Antibody Fv variants against very short patch repair protein

Very short patch repair protein is a bacterial endonuclease that nicks DNA at T:G mismatches. The site modelled here was largely helical, with some strand and loop, and mixed charged side chains with hydrophobic patches.

Target sequence: MDNLTPSQRTKNMKAIRSSETKIEQTLRKALWHEGIRYRKNYNKLIGKPDIVITKHKIAIFCDGDFWHGKNDCEEKINSNRKFWIEKIKQNKERDLNITLTLRDQGWTVLRFWETDIKTDLQSCIKEILKHINK

Starting Fv: VH: EVQLVQSGAEVKKPGESLKISCKGSGYIFTLGRIAWVRQMPGKGLEWMGMIWTSSGITRYSPSFQGQVTISADKSITTAYLQWSSLKASDTAMYYCARFDTLAGIPYDYWGQGTLVTVSS VL: DIVMTQTPLSSPVTLGQPASISCRSSQSLVALGGLSLLSWLQQRPGQPPRLLIYKAFIQASGVPDRFSGSGAGTDFTLKISRVEAEDVGVYYCMQYSKPPFTFGGGTKVEIK

Predicted structure:
Amino acid sequence: MDNLTPSQRTKNMKAIRSSETKIEQTLRKALWHEGIRYRKNYNKLIGKPDIVITKHKIAIFCDGDFWHGKNDCEEKINSNRKFWIEKIKQNKERDLNITLTLRDQGWTVLRFWETDIKTDLQSCIKEILKHINK
Amino acid sequence: EVQLVQSGAEVKKPGESLKISCKGSGYIFTLGRIAWVRQMPGKGLEWMGMIWTSSGITRYSPSFQGQVTISADKSITTAYLQWSSLKASDTAMYYCARFDTLAGIPYDYWGQGTLVTVSS
Amino acid sequence: DIVMTQTPLSSPVTLGQPASISCRSSQSLVALGGLSLLSWLQQRPGQPPRLLIYKAFIQASGVPDRFSGSGAGTDFTLKISRVEAEDVGVYYCMQYSKPPFTFGGGTKVEIK
Repeated sequence: MDNLTPSQRTKNMKAIRSSETKIEQTLRKALWHEGIRYRKNYNKLIGKPDIVITKHKIAIFCDGDFWHGKNDCEEKINSNRKFWIEKIKQNKERDLNITLTLRDQGWTVLRFWETDIKTDLQSCIKEILKHINK
Repeated sequence: EVQLVQSGAEVKKPGESLKISCKGSGYIFTLGRIAWVRQMPGKGLEWMGMIWTSSGITRYSPSFQGQVTISADKSITTAYLQWSSLKASDTAMYYCARFDTLAGIPYDYWGQGTLVTVSS
Repeated sequence: DIVMTQTPLSSPVTLGQPASISCRSSQSLVALGGLSLLSWLQQRPGQPPRLLIYKAFIQASGVPDRFSGSGAGTDFTLKISRVEAEDVGVYYCMQYSKPPFTFGGGTKVEIK
């Protein structure tokens, strides 16, 4: 990645986004098997949660390192410490504001990272179900 | 700002029960996860397990599954580590640590530790 | 379980000189986003662990610039560019790619 041409960096970013989409699909498939109705890409909420369960006011964010920045430039993938520190600070500030806003509107906000979904999908589902069944 | 304050040192006998605590402050407790980490005298660190403080769902290291119970009371922003029957081999320092769920930062804040001494 | 192997076990250094600590994982720690889920912790004598580095190279808040992390996949390095007296302690790498999360055996840094 650090030695990549602009075209190669663009290809790598597309592959990363495809992998993040697969993680979201894994969680969505598991929710579907539980009989849970949800909406994806629900634009009526701040922060555009990846999965929204409107009946129970649950907003779910599925996170990877690049997900919050959406279409970040290719150089942002490299190991530039200053860039990553700034990016994480900005994302944390934005996401805190989104979370507080959604909670003030009565939403339950859940956040799962790719390792949670890949290595502990059952716990992710249990957490969601607990908020549905309360 | 962010603080994890643990309960004080304990001296116990084998077979006794124990519940130690980790109170979080300075952040939204339900947006973090709490892990428990053991450090035996003179030894390294061992991840025992964690709890999603929002729901109470736990995940244990296989080495500690069935040996301890991790729980939380979000109304008082406190996580717990609990033994039903202590063994002498449970003598160790126990730390709690926060996983910052918003930023995905593992264990950016740690409690001061709780020394548990189990001797006959 | 992912095994984390640290070297050296002990690193005596002269004040102001660099120190370098190696960590090797038994499996790749690369997340789907391309970053490696590897942390470095410092434990000063009598104190709890403190996060220094996460995602292999990102400094945690309040960590001096003399601490830097590098590496990817299975091989990682923590460097202290100029060791100060306050840097004495035990340093651990930790993987958080797959539960159970696991630590290296530790490297003791001390002033000679």

All structures and binding effects described here, however plausible, were computed rather than measured. Numbering runs sequentially along each chain; antibody residues are marked VH or VL, and unmarked residues are the target's.

The first design combined VH Ile28→Met and VH Ser54→Thr. The isoleucine had rested on Leu100, and the serine had hydrogen-bonded to His131. With these replacements, predicted binding weakened sharply. No reliable pose emerged, so contacts could not explain why two mild changes cost so much.

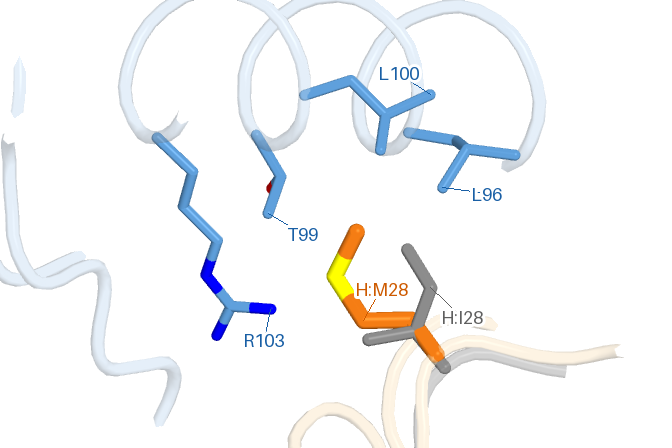
VH Ile28→Met near Leu100 and Arg103, with the old side chain gray, the new one orange and target residues blue. These views use one predicted model apiece and draw its polar contacts as dashes; the description keeps to bonds found in a majority of the models.

Next came VH Trp52→Tyr and VH Thr101→Phe. The CDR-H2 tryptophan had lain against Ser123 and Glu127; the CDR-H3 threonine had touched Arg111 and made a backbone hydrogen bond to Trp113. As a result of the pair, computed affinity fell steeply. The pose was uncertain, but a smaller ring at one position or crowding at the other could have been responsible.

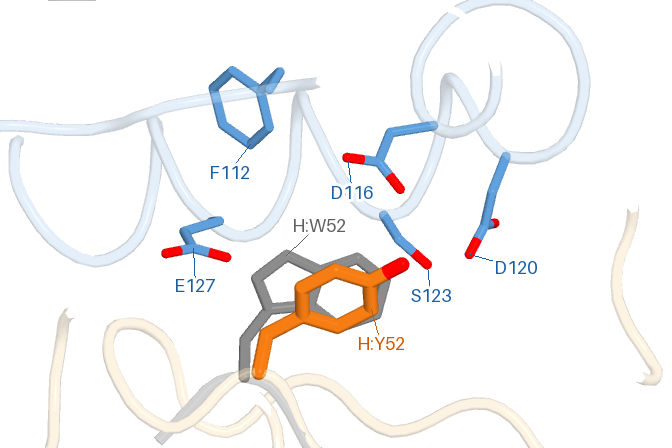
VH Trp52→Tyr, laid onto the earlier pose, near Phe112, Ser123 and Glu127.

VH Ile28→Ser, VH Ser55→Asn and VH Leu102→Arg changed residues that had met, respectively, Leu100; Glu127 and Lys130; and Asp95, Leu96 and Arg111. This design was predicted to fall far short of the starting Fv, still the current lead. It could not be placed confidently, though an arginine beside Arg111 might have introduced repulsion.

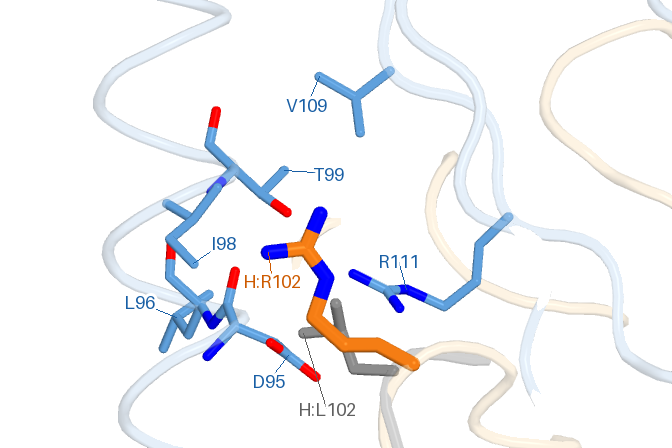
VH Leu102→Arg, laid onto the earlier pose, near Asp95, Leu96 and Arg111.

Another design paired VH Ile28→Asp, at the Leu100 contact, with VL Leu35→Phe in CDR-L1, where leucine had touched Trp84. For this variant, predicted binding improved, and it became the current lead. The aspartate formed a salt bridge with Arg103, while the phenylalanine reached Asp65, Phe66, Ile77, Trp84 and Ile88. The larger ring plausibly filled this mostly hydrophobic patch better, although neither replacement was tried alone.

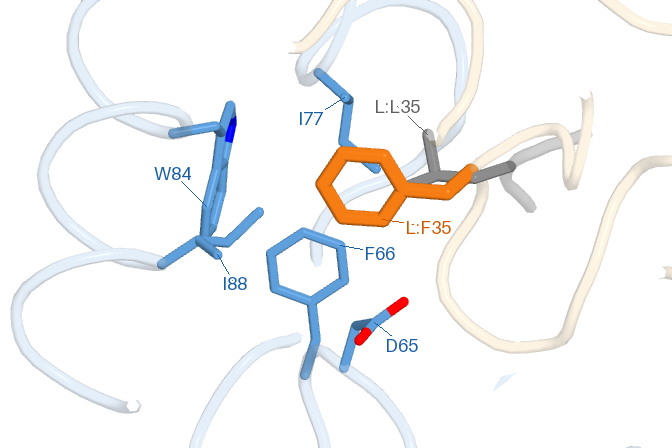
VL Leu35→Phe among Asp65, Phe66, Ile77, Trp84 and Ile88.

On that background came VH Ser55→Thr, VL Gly34→Leu and VL Phe57→Thr. The serine had hydrogen-bonded to Glu127, the glycine had grazed Glu74 and Ile77, and the phenylalanine had leaned on Ile77 and Arg81. Of the two designs, the current lead was by far the better predicted binder. The variant had no dependable pose; lost aromatic packing and strain from replacing glycine were both possible.

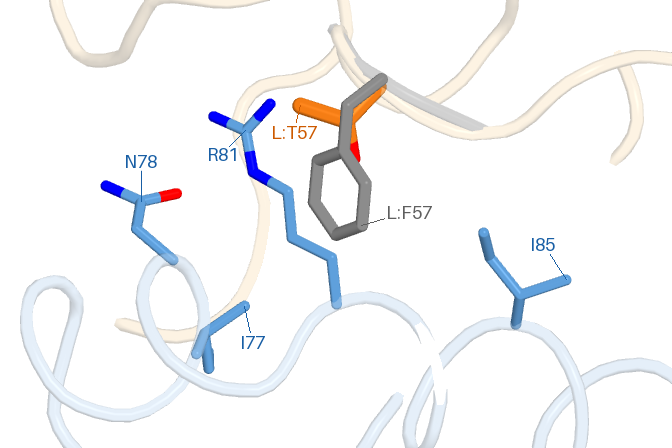
VL Phe57→Thr, laid onto the earlier pose, near Ile77 and Arg81.

VH Ser55→Leu was then paired with VH Ile105→Tyr, changing the same serine and a CDR-H3 isoleucine that had only brushed Lys92. In the modelled complex, the variant bound much less favorably than the current lead. Its position was unresolved, but leucine lacks a hydroxyl to offer Glu127, and tyrosine may have been too bulky.

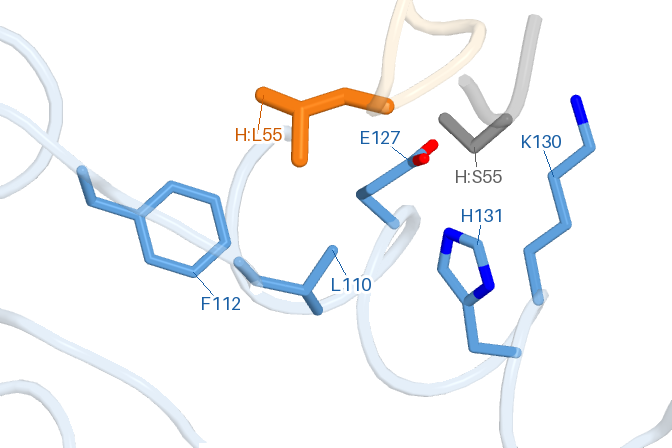
VH Ser55→Leu near Glu127, Lys130 and His131.

The next design carried VH Leu31→Glu, VH Trp52→Tyr and VH Leu102→Met. The first leucine had contacted Thr99 and Arg103, the tryptophan a broad surface including Phe112, Cys124 and Glu127, and the second leucine Asp95, Leu96 and Arg111. With these replacements, predicted binding weakened greatly, and no trustworthy pose remained. Both designs with VH Tyr52 had now fared badly, suggesting a need for the larger indole without isolating it.

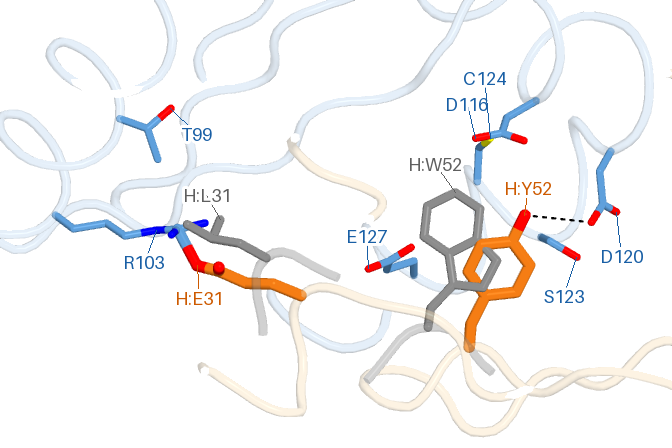
VH Trp52→Tyr and VH Leu31→Glu with Thr99, Arg103, Ser123 and Glu127.

VH Ile57→Val, VL Lys55→Gly and VL Ile58→Val all shortened side chains. VH Ile57 had touched Ser123, Lys126 and Lys130; in CDR-L2, the lysine had formed a salt bridge with Asp65, and VL Ile58 had met Ile85 and Ile88. Computed affinity held, and the current lead was kept. The valines lost Lys130 and Ile88, the salt bridge vanished, and VL Phe35 gained Trp67. Either the lost contacts were worth little, or the new packing offset them.

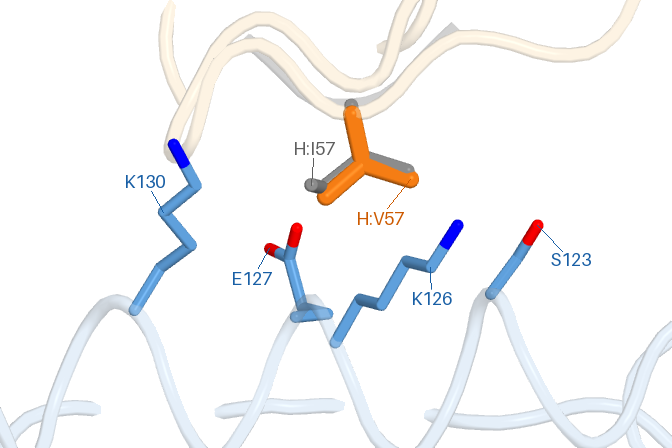
VH Ile57→Val near Ser123, Lys126 and Lys130.

VH Ala103→Leu and VL Leu32→Tyr enlarged an alanine that had touched Lys92 and a leucine with a backbone hydrogen bond to Glu114. The design was predicted to perform like the current lead and was not carried forward. Both contacts survived, and the tyrosine added packing against Lys22 and Glu114. Elsewhere, backbone hydrogen bonds to Arg111 and Thr115 appeared, while VH Asp100 lost its salt bridge with Lys92 and VL Phe35 left Phe66. Gains and losses may have cancelled.

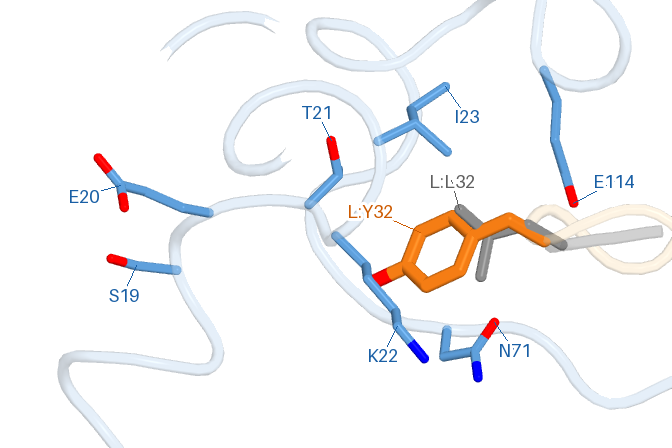
VL Leu32→Tyr near Lys22, Ile23 and Glu114.

VL Val30→Ser and VL Ser97→Thr followed. The valine had rested against Glu74, and the CDR-L3 serine had scarcely reached Thr115 and Thr119. For this variant, predicted binding deteriorated severely. There was no convincing pose, and such modest contacts did not explain the loss; altered loop shape was one possibility.

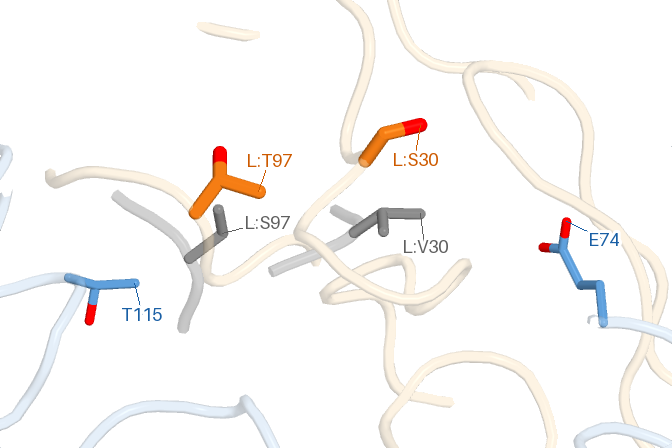
VL Ser97→Thr and VL Val30→Ser with Glu74 and Thr115.

Another design combined VH Asp28→Ile, VH Ile57→Val and VL Ile58→Leu. The aspartate had paired with Arg103, VH Ile57 had touched Ser123, Lys126 and Lys130, and VL Ile58 had met Ile85 and Ile88. Between this variant and the current lead, the variant was much the better predicted binder, and all three replacements were carried forward. VH Ile28 returned to Leu100, the valine gave up Lys130, and VL Leu58 lay against Arg81, Trp84 and Ile85.

Nearby, VL Gly33 gained a backbone-to-backbone hydrogen bond with Trp67, VL Phe35 exchanged Phe66 and Ile77 for Trp67, and VL Tyr54 regained Ile88. Better seating of VL was a reasonable inference, but no single replacement could take the credit.

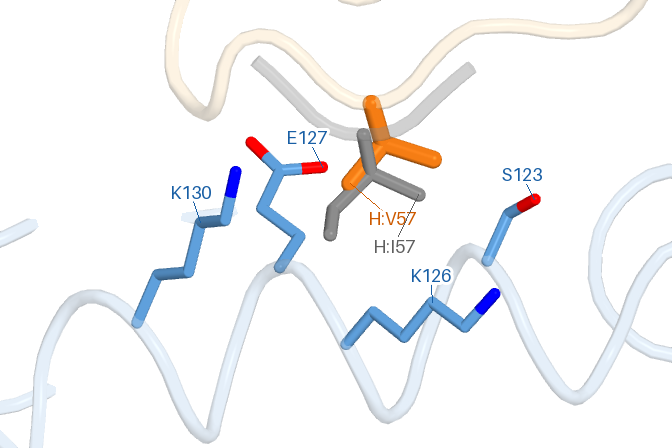
VH Ile57→Val beside Ser123, Lys126, Glu127 and Lys130.

VL Ser97→Tyr was tried alone, where serine had made only glancing contact with Thr115 and Thr119. In the modelled complex, this variant bound more favorably, and it became the current lead. Tyrosine packed against both threonines and made a backbone hydrogen bond to Thr119, while VL Pro99 reached Asp120. The ring probably filled space that serine had left open.

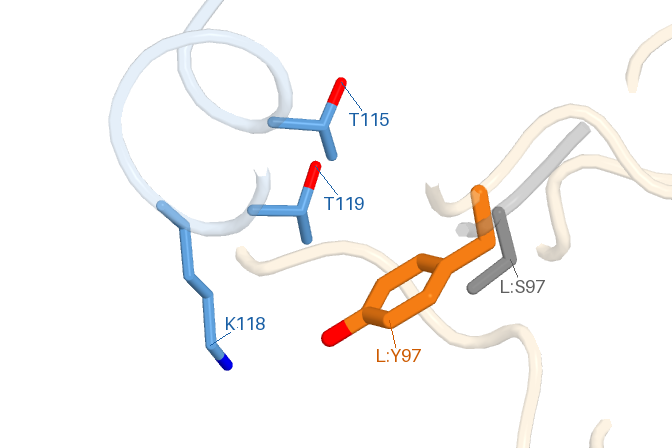
VL Ser97→Tyr near Thr115, Lys118 and Thr119.

VL Tyr97→Phe then altered that contact with the threonines, alongside VL Tyr54→His, at a framework position that had rested on Ile88. With this pair, predicted binding held steady, and the current lead stayed. Histidine hardly reached Ile88; phenylalanine lost Thr115 but kept its packing and backbone bond with Thr119. Neither tyrosine hydroxyl appeared essential.

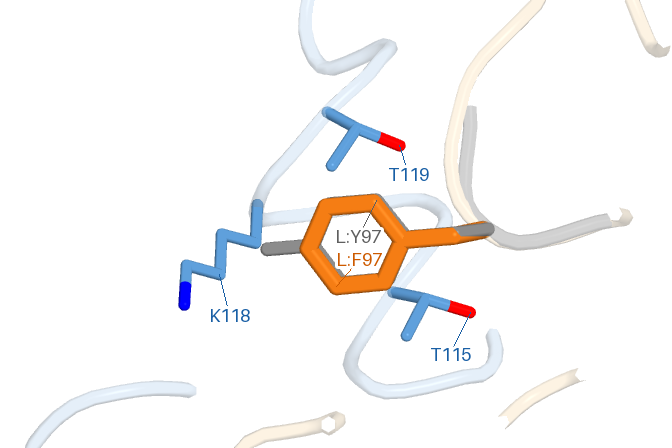
VL Tyr97→Phe near Thr115, Lys118 and Thr119.

VH Arg33→Asn and VH Ser55→Thr changed an arginine salt-bridged to Asp116 and the serine hydrogen-bonded to Glu127. As a result, computed affinity dropped sharply, leaving no reliable pose. Losing the charge pair was a plausible cause, although every design replacing VH Ser55 had also done badly, always alongside other changes.

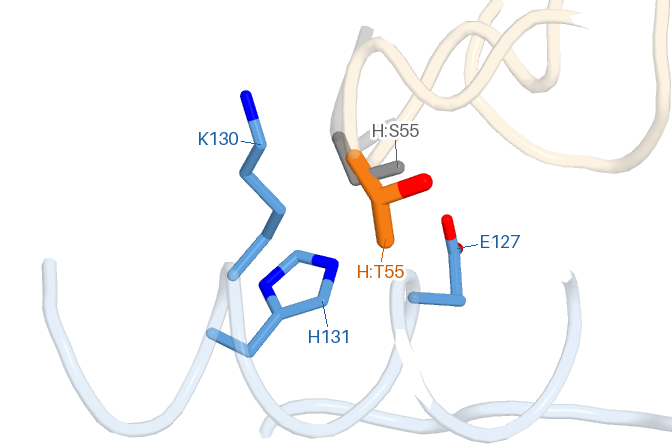
VH Ser55→Thr, laid onto the earlier pose, near Glu127, Lys130 and His131.

VL Tyr97→Asn put a small amide in place of the ring that had covered Thr115 and Thr119. The design was predicted to underperform the current lead. Asparagine kept the backbone hydrogen bond to Thr119 but packed against neither threonine, suggesting that tyrosine's advantage depended on its ring as well as any backbone contact.

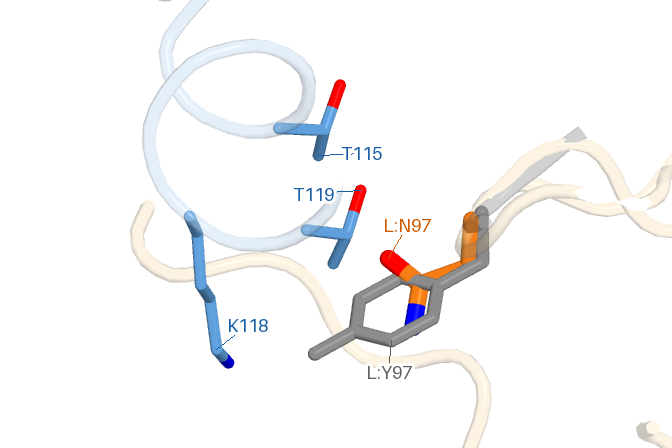
VL Tyr97→Asn near Thr115, Lys118 and Thr119.

The best design overall carried VH Ile57→Val, VL Leu35→Phe, VL Ile58→Leu and VL Ser97→Tyr. It was predicted to bind far better than the starting Fv, with a confidently modelled interface.

Its sequence: VH: EVQLVQSGAEVKKPGESLKISCKGSGYIFTLGRIAWVRQMPGKGLEWMGMIWTSSGVTRYSPSFQGQVTISADKSITTAYLQWSSLKASDTAMYYCARFDTLAGIPYDYWGQGTLVTVSS VL: DIVMTQTPLSSPVTLGQPASISCRSSQSLVALGGFSLLSWLQQRPGQPPRLLIYKAFLQASGVPDRFSGSGAGTDFTLKISRVEAEDVGVYYCMQYYKPPFTFGGGTKVEIK

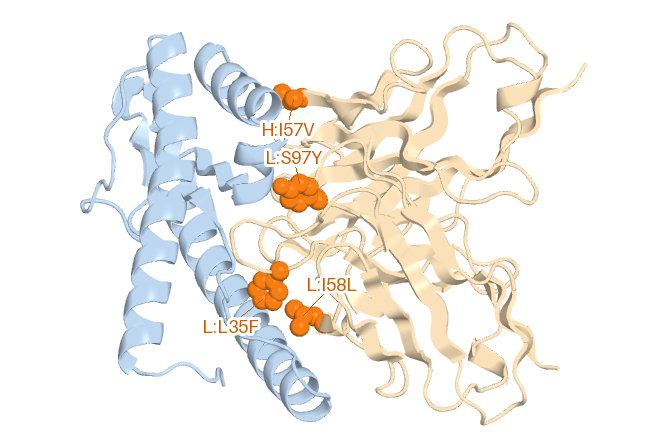
The whole final complex, with the target pale blue, the binder pale orange and side chains that differ from the start as orange spheres.

The predictions favored an aromatic ring at VL position 97 against Thr119, the one preference isolated by single replacements. In combination with other changes, they also favored hydrophobic packing around Trp84 from VL Phe35 and VL Leu58, with VL Phe57 alongside on Trp67 and Arg81. On the VH side, the preferred design kept aliphatic residues at positions 28, 31 and 102 along the helix bearing Leu96, Thr99 and Leu100, and set VH Trp52 against Phe112. Its polar contacts included VH Arg33 with Asp116, and the small hydroxyl side chains of VH Ser54 and VH Ser55 with Glu127.

The models tolerated valine at VH position 57, larger residues at VH position 103 and VL position 32, and loss of the salt bridge to Asp65. They disfavored small polar side chains at VL position 97 and combinations that replaced VH Arg33, VH Trp52, VH Ser55, VH Thr101, VH Leu102 or VL Phe57, although the individual cost of those replacements remained unresolved.